Fitting an antibody to a charged face of a PIN-like protein

A surface that mixes acids, bases and exposed hydrophobic groups poses an awkward problem, because a binder must cover the nonpolar patches while finding partners for the polar groups it buries. Such a site was presented by a DUF5615 family PIN-like protein from Cytophagales, and the binder was an antibody Fv. All structures and outcomes here were computed, and no claim about binding was checked by experiment.

Target sequence: MIVADESLNANFTHELRKLGYEIYAIQESDAGISDKEVIEISKRLGSILITEDKDFGEWIFSHHIKDLSVIFLRYEKKYFEKVLNALIDSLNQIDQEPDYQFITITKDKIRKRKL

Starting Fv: VH: EVKLEESGGGLVQPGGSMKLSCAASGFAFEGFKMDWVRQSPEKGLEWVAEIKNAYQGLATNYAESVKGRFTISRDDSRSVVYLQMNNLKPEDTGIYYCTGIKFEYWGQGTTLTVSS VL: DIVLTQSPASLAVSLGQRATISCRASESVLKRKRNYLNWFQQKAGQPPKFLIYAASNLLSGVPARFSGSGSGTDFSLIIHPVEEDDTAVYFCQQDLRLPITFGGGTKLEIK

A model of the two together, with the target as the first chain:
Amino acid sequence: MIVADESLNANFTHELRKLGYEIYAIQESDAGISDKEVIEISKRLGSILITEDKDFGEWIFSHHIKDLSVIFLRYEKKYFEKVLNALIDSLNQIDQEPDYQFITITKDKIRKRKL
Amino acid sequence: EVKLEESGGGLVQPGGSMKLSCAASGFAFEGFKMDWVRQSPEKGLEWVAEIKNAYQGLATNYAESVKGRFTISRDDSRSVVYLQMNNLKPEDTGIYYCTGIKFEYWGQGTTLTVSS
Amino acid sequence: DIVLTQSPASLAVSLGQRATISCRASESVLKRKRNYLNWFQQKAGQPPKFLIYAASNLLSGVPARFSGSGSGTDFSLIIHPVEEDDTAVYFCQQDLRLPITFGGGTKLEIK
Repeated sequence: MIVADESLNANFTHELRKLGYEIYAIQESDAGISDKEVIEISKRLGSILITEDKDFGEWIFSHHIKDLSVIFLRYEKKYFEKVLNALIDSLNQIDQEPDYQFITITKDKIRKRKL
Repeated sequence: EVKLEESGGGLVQPGGSMKLSCAASGFAFEGFKMDWVRQSPEKGLEWVAEIKNAYQGLATNYAESVKGRFTISRDDSRSVVYLQMNNLKPEDTGIYYCTGIKFEYWGQGTTLTVSS
Repeated sequence: DIVLTQSPASLAVSLGQRATISCRASESVLKRKRNYLNWFQQKAGQPPKFLIYAASNLLSGVPARFSGSGSGTDFSLIIHPVEEDDTAVYFCQQDLRLPITFGGGTKLEIK
């Protein structure tokens, strides 16, 4: 299960659904809710949270959220396919990991931090 | 707001057939697995069937007690999940709930009575 | 199949007191640091209502007088202080693997 934060480009949601991922998209169901509410939904669904909002990522570390894996995307639109492939790889790696992870994906790098 | 509404229940004789419907709204229905759960005084809450989304091949799974008799299906264009029930038995009597998004949302239920 | 055994089958508690409901799983429902054990409340004539996920986490809008505890195979739902609105049947559920299974229920009545 994936929760797509309202900040996530809907093209990622579309492509991931084509691969069979179940996605709760905040933009579709709960537009305008707070970051705290998004985190609660993500934990409740046992999901991986995907966001493009950097303040959200800083909020997670500053509040010591330890029971939710998060993927933060920071990219320019022309790199969409490269970032999509890295996102799919990271989703597969989280399924194999015993610990919750915070993953940052850019056009050049994947950075992982254990939560 | 997520809403689920079941319909199609009623009285049927043993060996008969019935088709239940569940209308869904307020979420991207086509992206989610859907379930049927039934409830009776004798057995309590009992999971019946699931159907996965189209990208997962509309894969289905059934409780052993209903395998071969019940068929779950969905129409994503109409946001409806169905339960076709054949060769009904008295032990199939109960309230049938449609549920989704990892059992967070439930309809009001529709009652099936299988009695001679 | 993972069998969930609830106790007691029924419970009568005075207003303002503590109610404790037990759920025991025939197998561990712990996977990757998450207990796949949920709690539902069902009032007469209504569908089940989701209360607690992952053993101990309250859904939004659930009063703080509800709490859940336990890990692996042994779980409890605690209601303190009990209020009149808490008259219901309470079910545990495991969602670790198919078939999804429920406990037999515990009927809570207020004296």

Residues were numbered sequentially along each chain, without an antibody numbering scheme. Initially, VH lay against target Met1, Arg17, Tyr24 and Leu45, while VL reached target Lys43, Arg44 and the loop around Asp99. Each variant was made from, and compared with, the best design so far, called the baseline.

The first variant, VH p.Glu104Gln + VL p.Arg32Lys, was expected to help and became the baseline. In CDR-H3, Glu104 had formed a salt bridge with target Arg44 and touched Leu45; neutral Gln104 hydrogen-bonded to the arginine and still rested on it. In CDR-L1, Arg32 had bonded to the target backbone at Ile94 and Glu97, whereas Lys32 bonded to the Asp95 backbone and lay against Glu97 and Pro98. The salt bridge was evidently dispensable, although neither mutation could be credited alone.

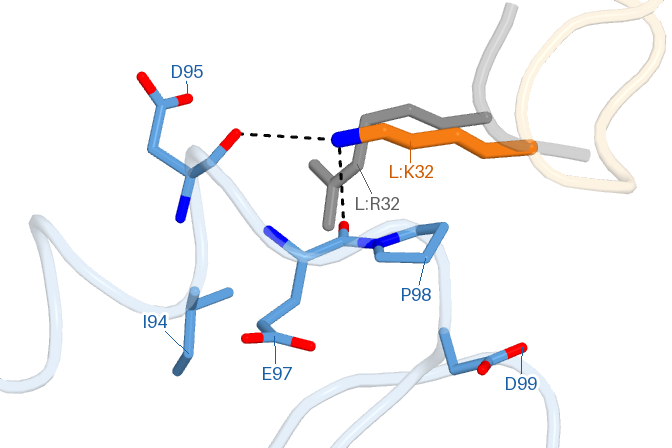
VL p.Arg32Lys beside target Ile94, Asp95, Glu97, Pro98 and Asp99, with the old side chain gray, the new one orange and the target residues blue. Dashes in these pictures mark polar contacts in a single prediction; a bond that most other predictions lack is treated as absent in the text.

VH p.Phe27Tyr was expected to make little difference, and the baseline stood. Neither ring at this CDR-H1 position kept a lasting contact with the target, so the added hydroxyl presumably had nothing to engage.

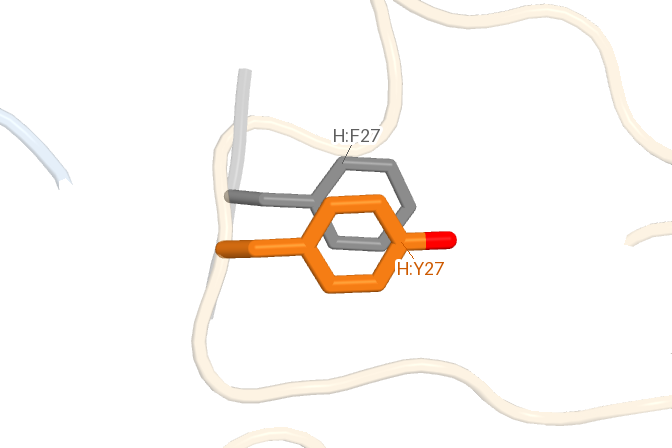
VH p.Phe27Tyr, with no target residue near enough to be drawn.

VH p.Phe32Tyr + VL p.Arg34Phe was expected to hurt badly and was discarded. VH Phe32 had covered target Met1, Ile23 and Tyr24, and VL Arg34 had donated hydrogen bonds to the target backbone at Lys43 and Arg44. No reliable binding arrangement emerged. A phenyl ring cannot supply those bonds, but the new hydroxyl in VH might also have been responsible.

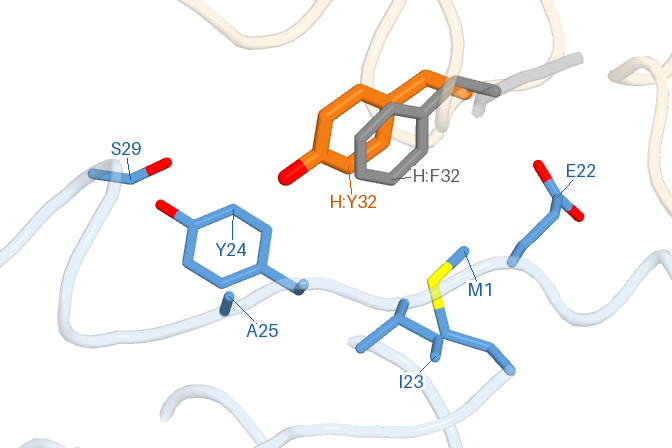
VH p.Phe32Tyr, laid onto the baseline pose, near target Met1, Glu22, Ile23, Tyr24, Ala25 and Ser29.

With VH p.Tyr105Lys + VL p.Ser60Leu, the mutations were expected to hurt severely. Tyr105 in CDR-H3 had only grazed target Tyr24, and Ser60 in CDR-L2 had only brushed target Glu40. Such faint contacts did not explain why the model could no longer place the Fv with confidence.

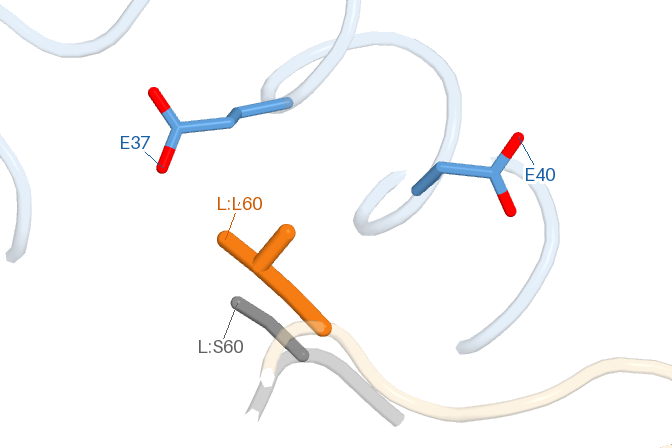
VL p.Ser60Leu near target Glu37 and Glu40.

VH p.Gly31Glu + VL p.Tyr53Phe was also expected to hurt greatly. Gly31 in CDR-H1 had sat at the fringe of target Tyr21 and Glu22, while the VL framework residue Tyr53 had leaned on target Glu40, Lys43 and Arg44. The variant's placement was uncertain. Bringing an acid near Glu22 or removing a hydroxyl among charged neighbors could each have been costly.

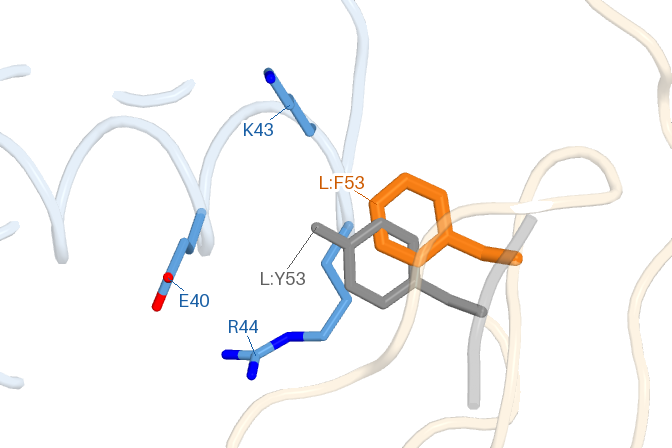
VL p.Tyr53Phe beside target Glu40, Lys43 and Arg44.

The single mutation VH p.Gln56Asn was expected to hurt sharply. From CDR-H2, Gln56 had touched target Gly20 and hydrogen-bonded to its backbone; with asparagine, no dependable complex was found. Both residues carry an amide, which suggested that side-chain length or loop shape mattered.

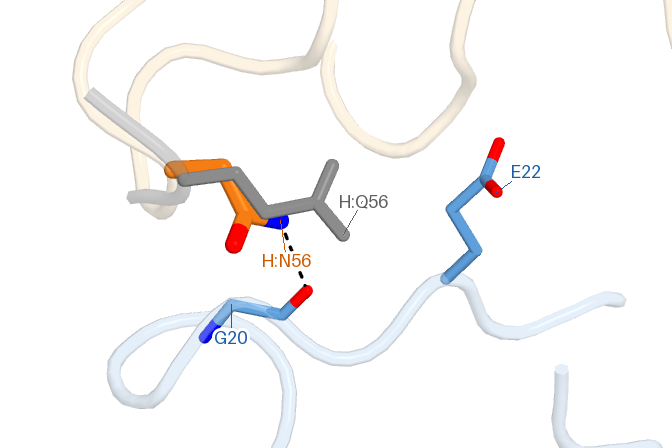
VH p.Gln56Asn near target Gly20 and Glu22.

VH p.Gly31Thr + p.Phe32Asn was expected to help, and both mutations were kept. Where glycine had offered almost nothing, Thr31 rested on target Arg17 and hydrogen-bonded to Glu28. Asn32 gave up the phenylalanine's hydrophobic contacts and only skimmed target Tyr24 and Ser29. Meanwhile, VH Ala28 met target Glu28 and made a backbone hydrogen bond to Ser29, and VH Tyr55 bonded to target His14. VH Lys33 lost its backbone bond to target Glu22, and VH Gln56 left target Gly20. The loops appeared to have resettled on a more favorable set of polar partners.

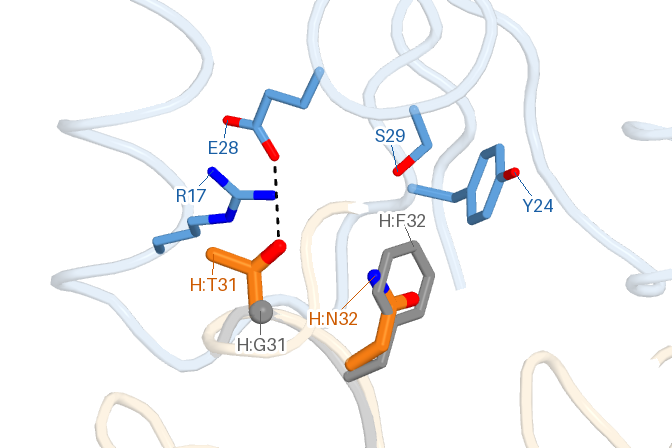
VH p.Gly31Thr + p.Phe32Asn, with the old binder laid onto the new pose, near target Arg17, Tyr24, Glu28 and Ser29.

VH p.Phe27Ala + p.Gln104Arg was expected to hurt considerably, leaving the baseline unchanged. Phe27 had scarcely reached target Ser29, but Gln104 had been hydrogen-bonded to target Arg44. The variant had no trustworthy pose. Repulsion between two arginines was a plausible cause, as was losing a ring that may have supported CDR-H1.

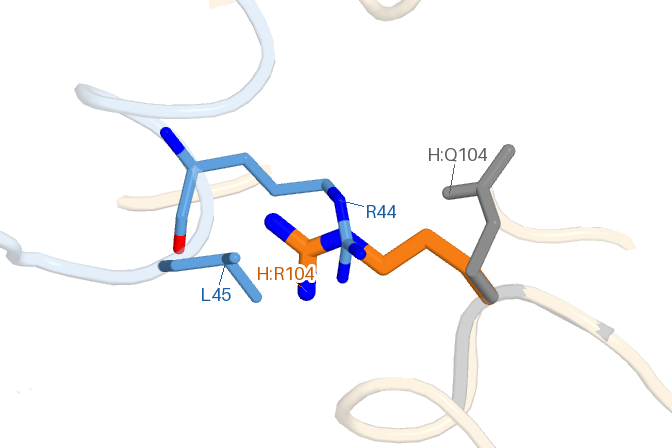
VH p.Gln104Arg, laid onto the baseline pose, beside target Arg44 and Leu45.

On its own, VH p.Lys102Trp was expected to help, and it entered the baseline. Lys102 in CDR-H3 had touched target Leu45 and made a backbone hydrogen bond with Arg44. Tryptophan preserved both contacts and spread onto target Met1 and Glu22, while VH Asn32 settled against target Tyr24 and VH Gln56 against Glu22. The broad indole probably covered this partly hydrophobic patch better than a slender, charged lysine could.

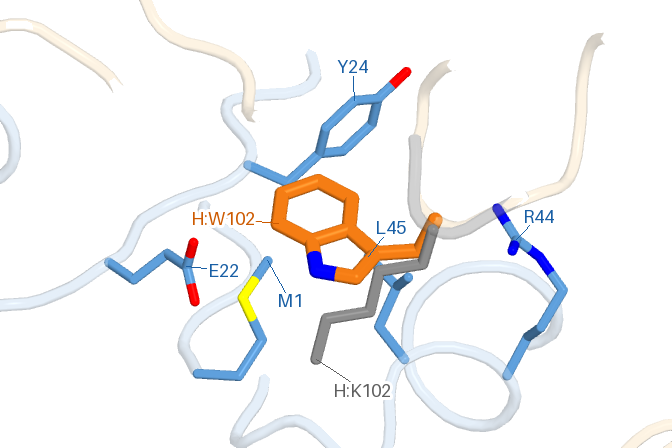
VH p.Lys102Trp among target Met1, Glu22, Tyr24, Arg44 and Leu45.

VH p.Phe27Ser + VL p.Leu58Phe was expected to hurt substantially. Ser27 made closer contact with target Ser29, but Phe58 in CDR-L2 lost the leucine's slight touch on target Glu40. Three VH contacts also vanished: Ala28's bond to target Ser29, Asn32's packing on target Tyr24 and Tyr55's bond to target His14. These losses fitted a structural role for the ring at VH position 27, without clearing the VL mutation.

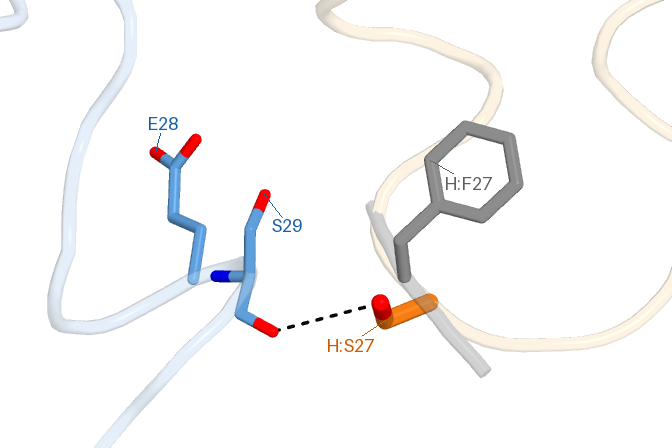
VH p.Phe27Ser near target Glu28 and Ser29.

For VH p.Phe27Tyr + VL p.Tyr53Ile, the pairing was expected to hurt markedly. Phe27 had been marginal to the interface, whereas Tyr53 had lain across target Glu40, Lys43 and Arg44, and no convincing complex remained. Because Tyr27 had been neutral earlier, suspicion fell on isoleucine, which lacks both the flat ring and the hydroxyl.

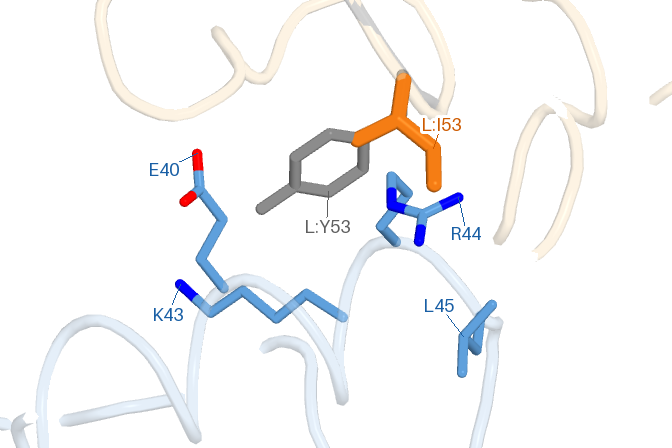
VL p.Tyr53Ile, laid onto the baseline pose, near target Glu40, Lys43, Arg44 and Leu45.

VH p.Phe27Tyr + VL p.Leu58Val was expected to help and was carried forward. Like their predecessors, Tyr27 only grazed target Ser29 and Val58 only grazed target Glu40. The gains came next door, where VL Leu59 now pressed on Glu40 and VL Ser60 hydrogen-bonded to it. The smaller valine may have let CDR-L2 settle closer, though it was never tested alone.

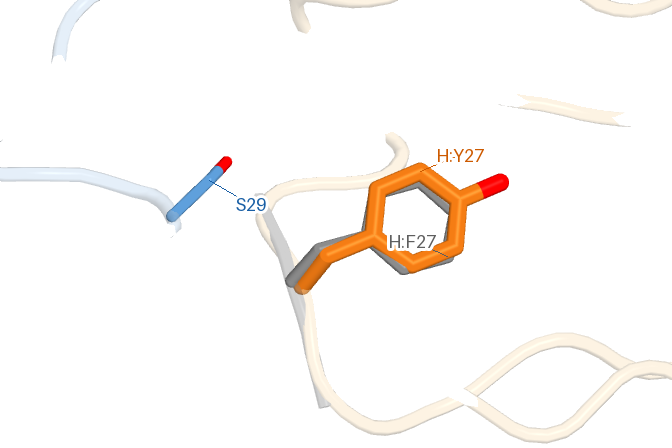
VH p.Phe27Tyr beside target Ser29.

VH p.Gln56Asn + VL p.Leu59Tyr was expected to hurt heavily. Gln56 had been resting on target Glu22, and Leu59 on target Glu40 and Arg44; afterward, the Fv could not be positioned reliably. Asn56 had already been damaging alone, so little could be concluded about Tyr59.

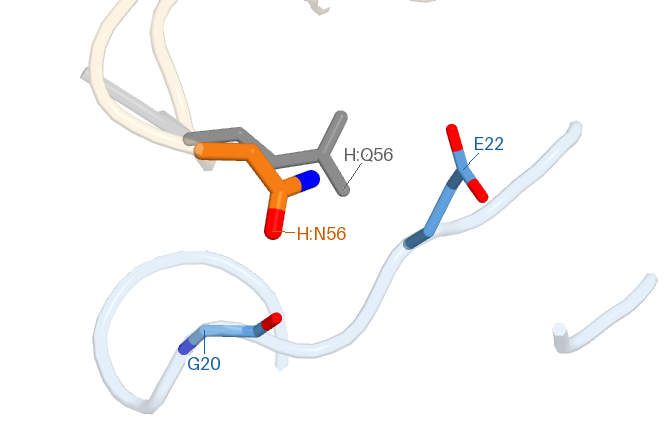
VH p.Gln56Asn, laid onto the baseline pose, near target Gly20 and Glu22.

VH p.Tyr55Arg + p.Ile101Val was expected to hurt a great deal and was not adopted. In CDR-H3, Val101 retained the isoleucine's contact with target Tyr24 and its backbone bond to Arg44. In CDR-H2, Arg55 still touched target Arg17 but lost the tyrosine's bond to His14 and its contact with Lys18. It also placed a positive charge close to Arg17, making it the likelier culprit.

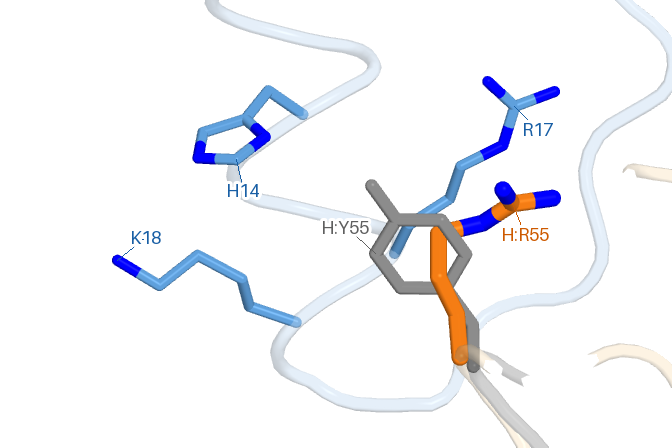
VH p.Tyr55Arg beside target His14, Arg17 and Lys18.

The best design thus combined VH p.Phe27Tyr + p.Gly31Thr + p.Phe32Asn + p.Lys102Trp + p.Glu104Gln with VL p.Arg32Lys + p.Leu58Val. Its interface was modelled with confidence and was predicted to be far better than the starting one.

Final Fv: VH: EVKLEESGGGLVQPGGSMKLSCAASGYAFETNKMDWVRQSPEKGLEWVAEIKNAYQGLATNYAESVKGRFTISRDDSRSVVYLQMNNLKPEDTGIYYCTGIWFQYWGQGTTLTVSS VL: DIVLTQSPASLAVSLGQRATISCRASESVLKKKRNYLNWFQQKAGQPPKFLIYAASNVLSGVPARFSGSGSGTDFSLIIHPVEEDDTAVYFCQQDLRLPITFGGGTKLEIK

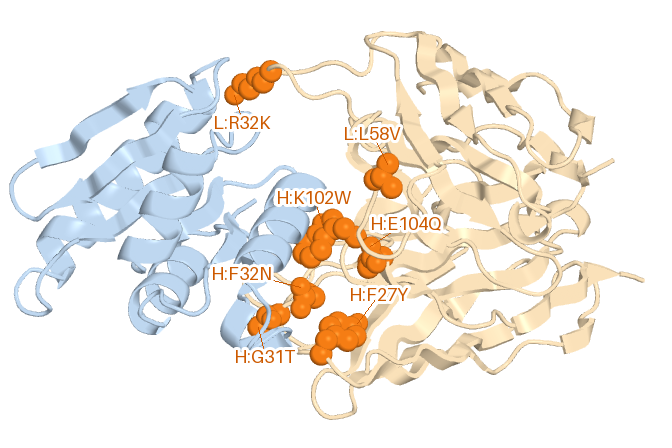
The final complex, with the target pale blue, the Fv pale orange and the side chains that differ from the start shown as orange spheres.

The predictions favored a large aromatic at VH 102 over target Met1 and Leu45, with VH Ile101 against target Tyr24. Around target Arg44 they favored neutral side chains, namely VH Gln104, VL Tyr53 and VL Leu59, while VL Arg34 bonded to the target backbone. Small polar residues at VH 31 and 32 suited target Glu28 and Tyr24, VH Tyr55 suited the helix bearing target His14, Arg17 and Lys18, and VL Ser60 suited target Glu40. Positive charge was well placed at VL 32 and 33, near target Asp95 and Asp99. The clearest thing to avoid was shortening VH Gln56 to asparagine. Paired mutations also argued, less directly, against arginines facing target Arg17 or Arg44, removing the ring at VH 27 and replacing VL Tyr53.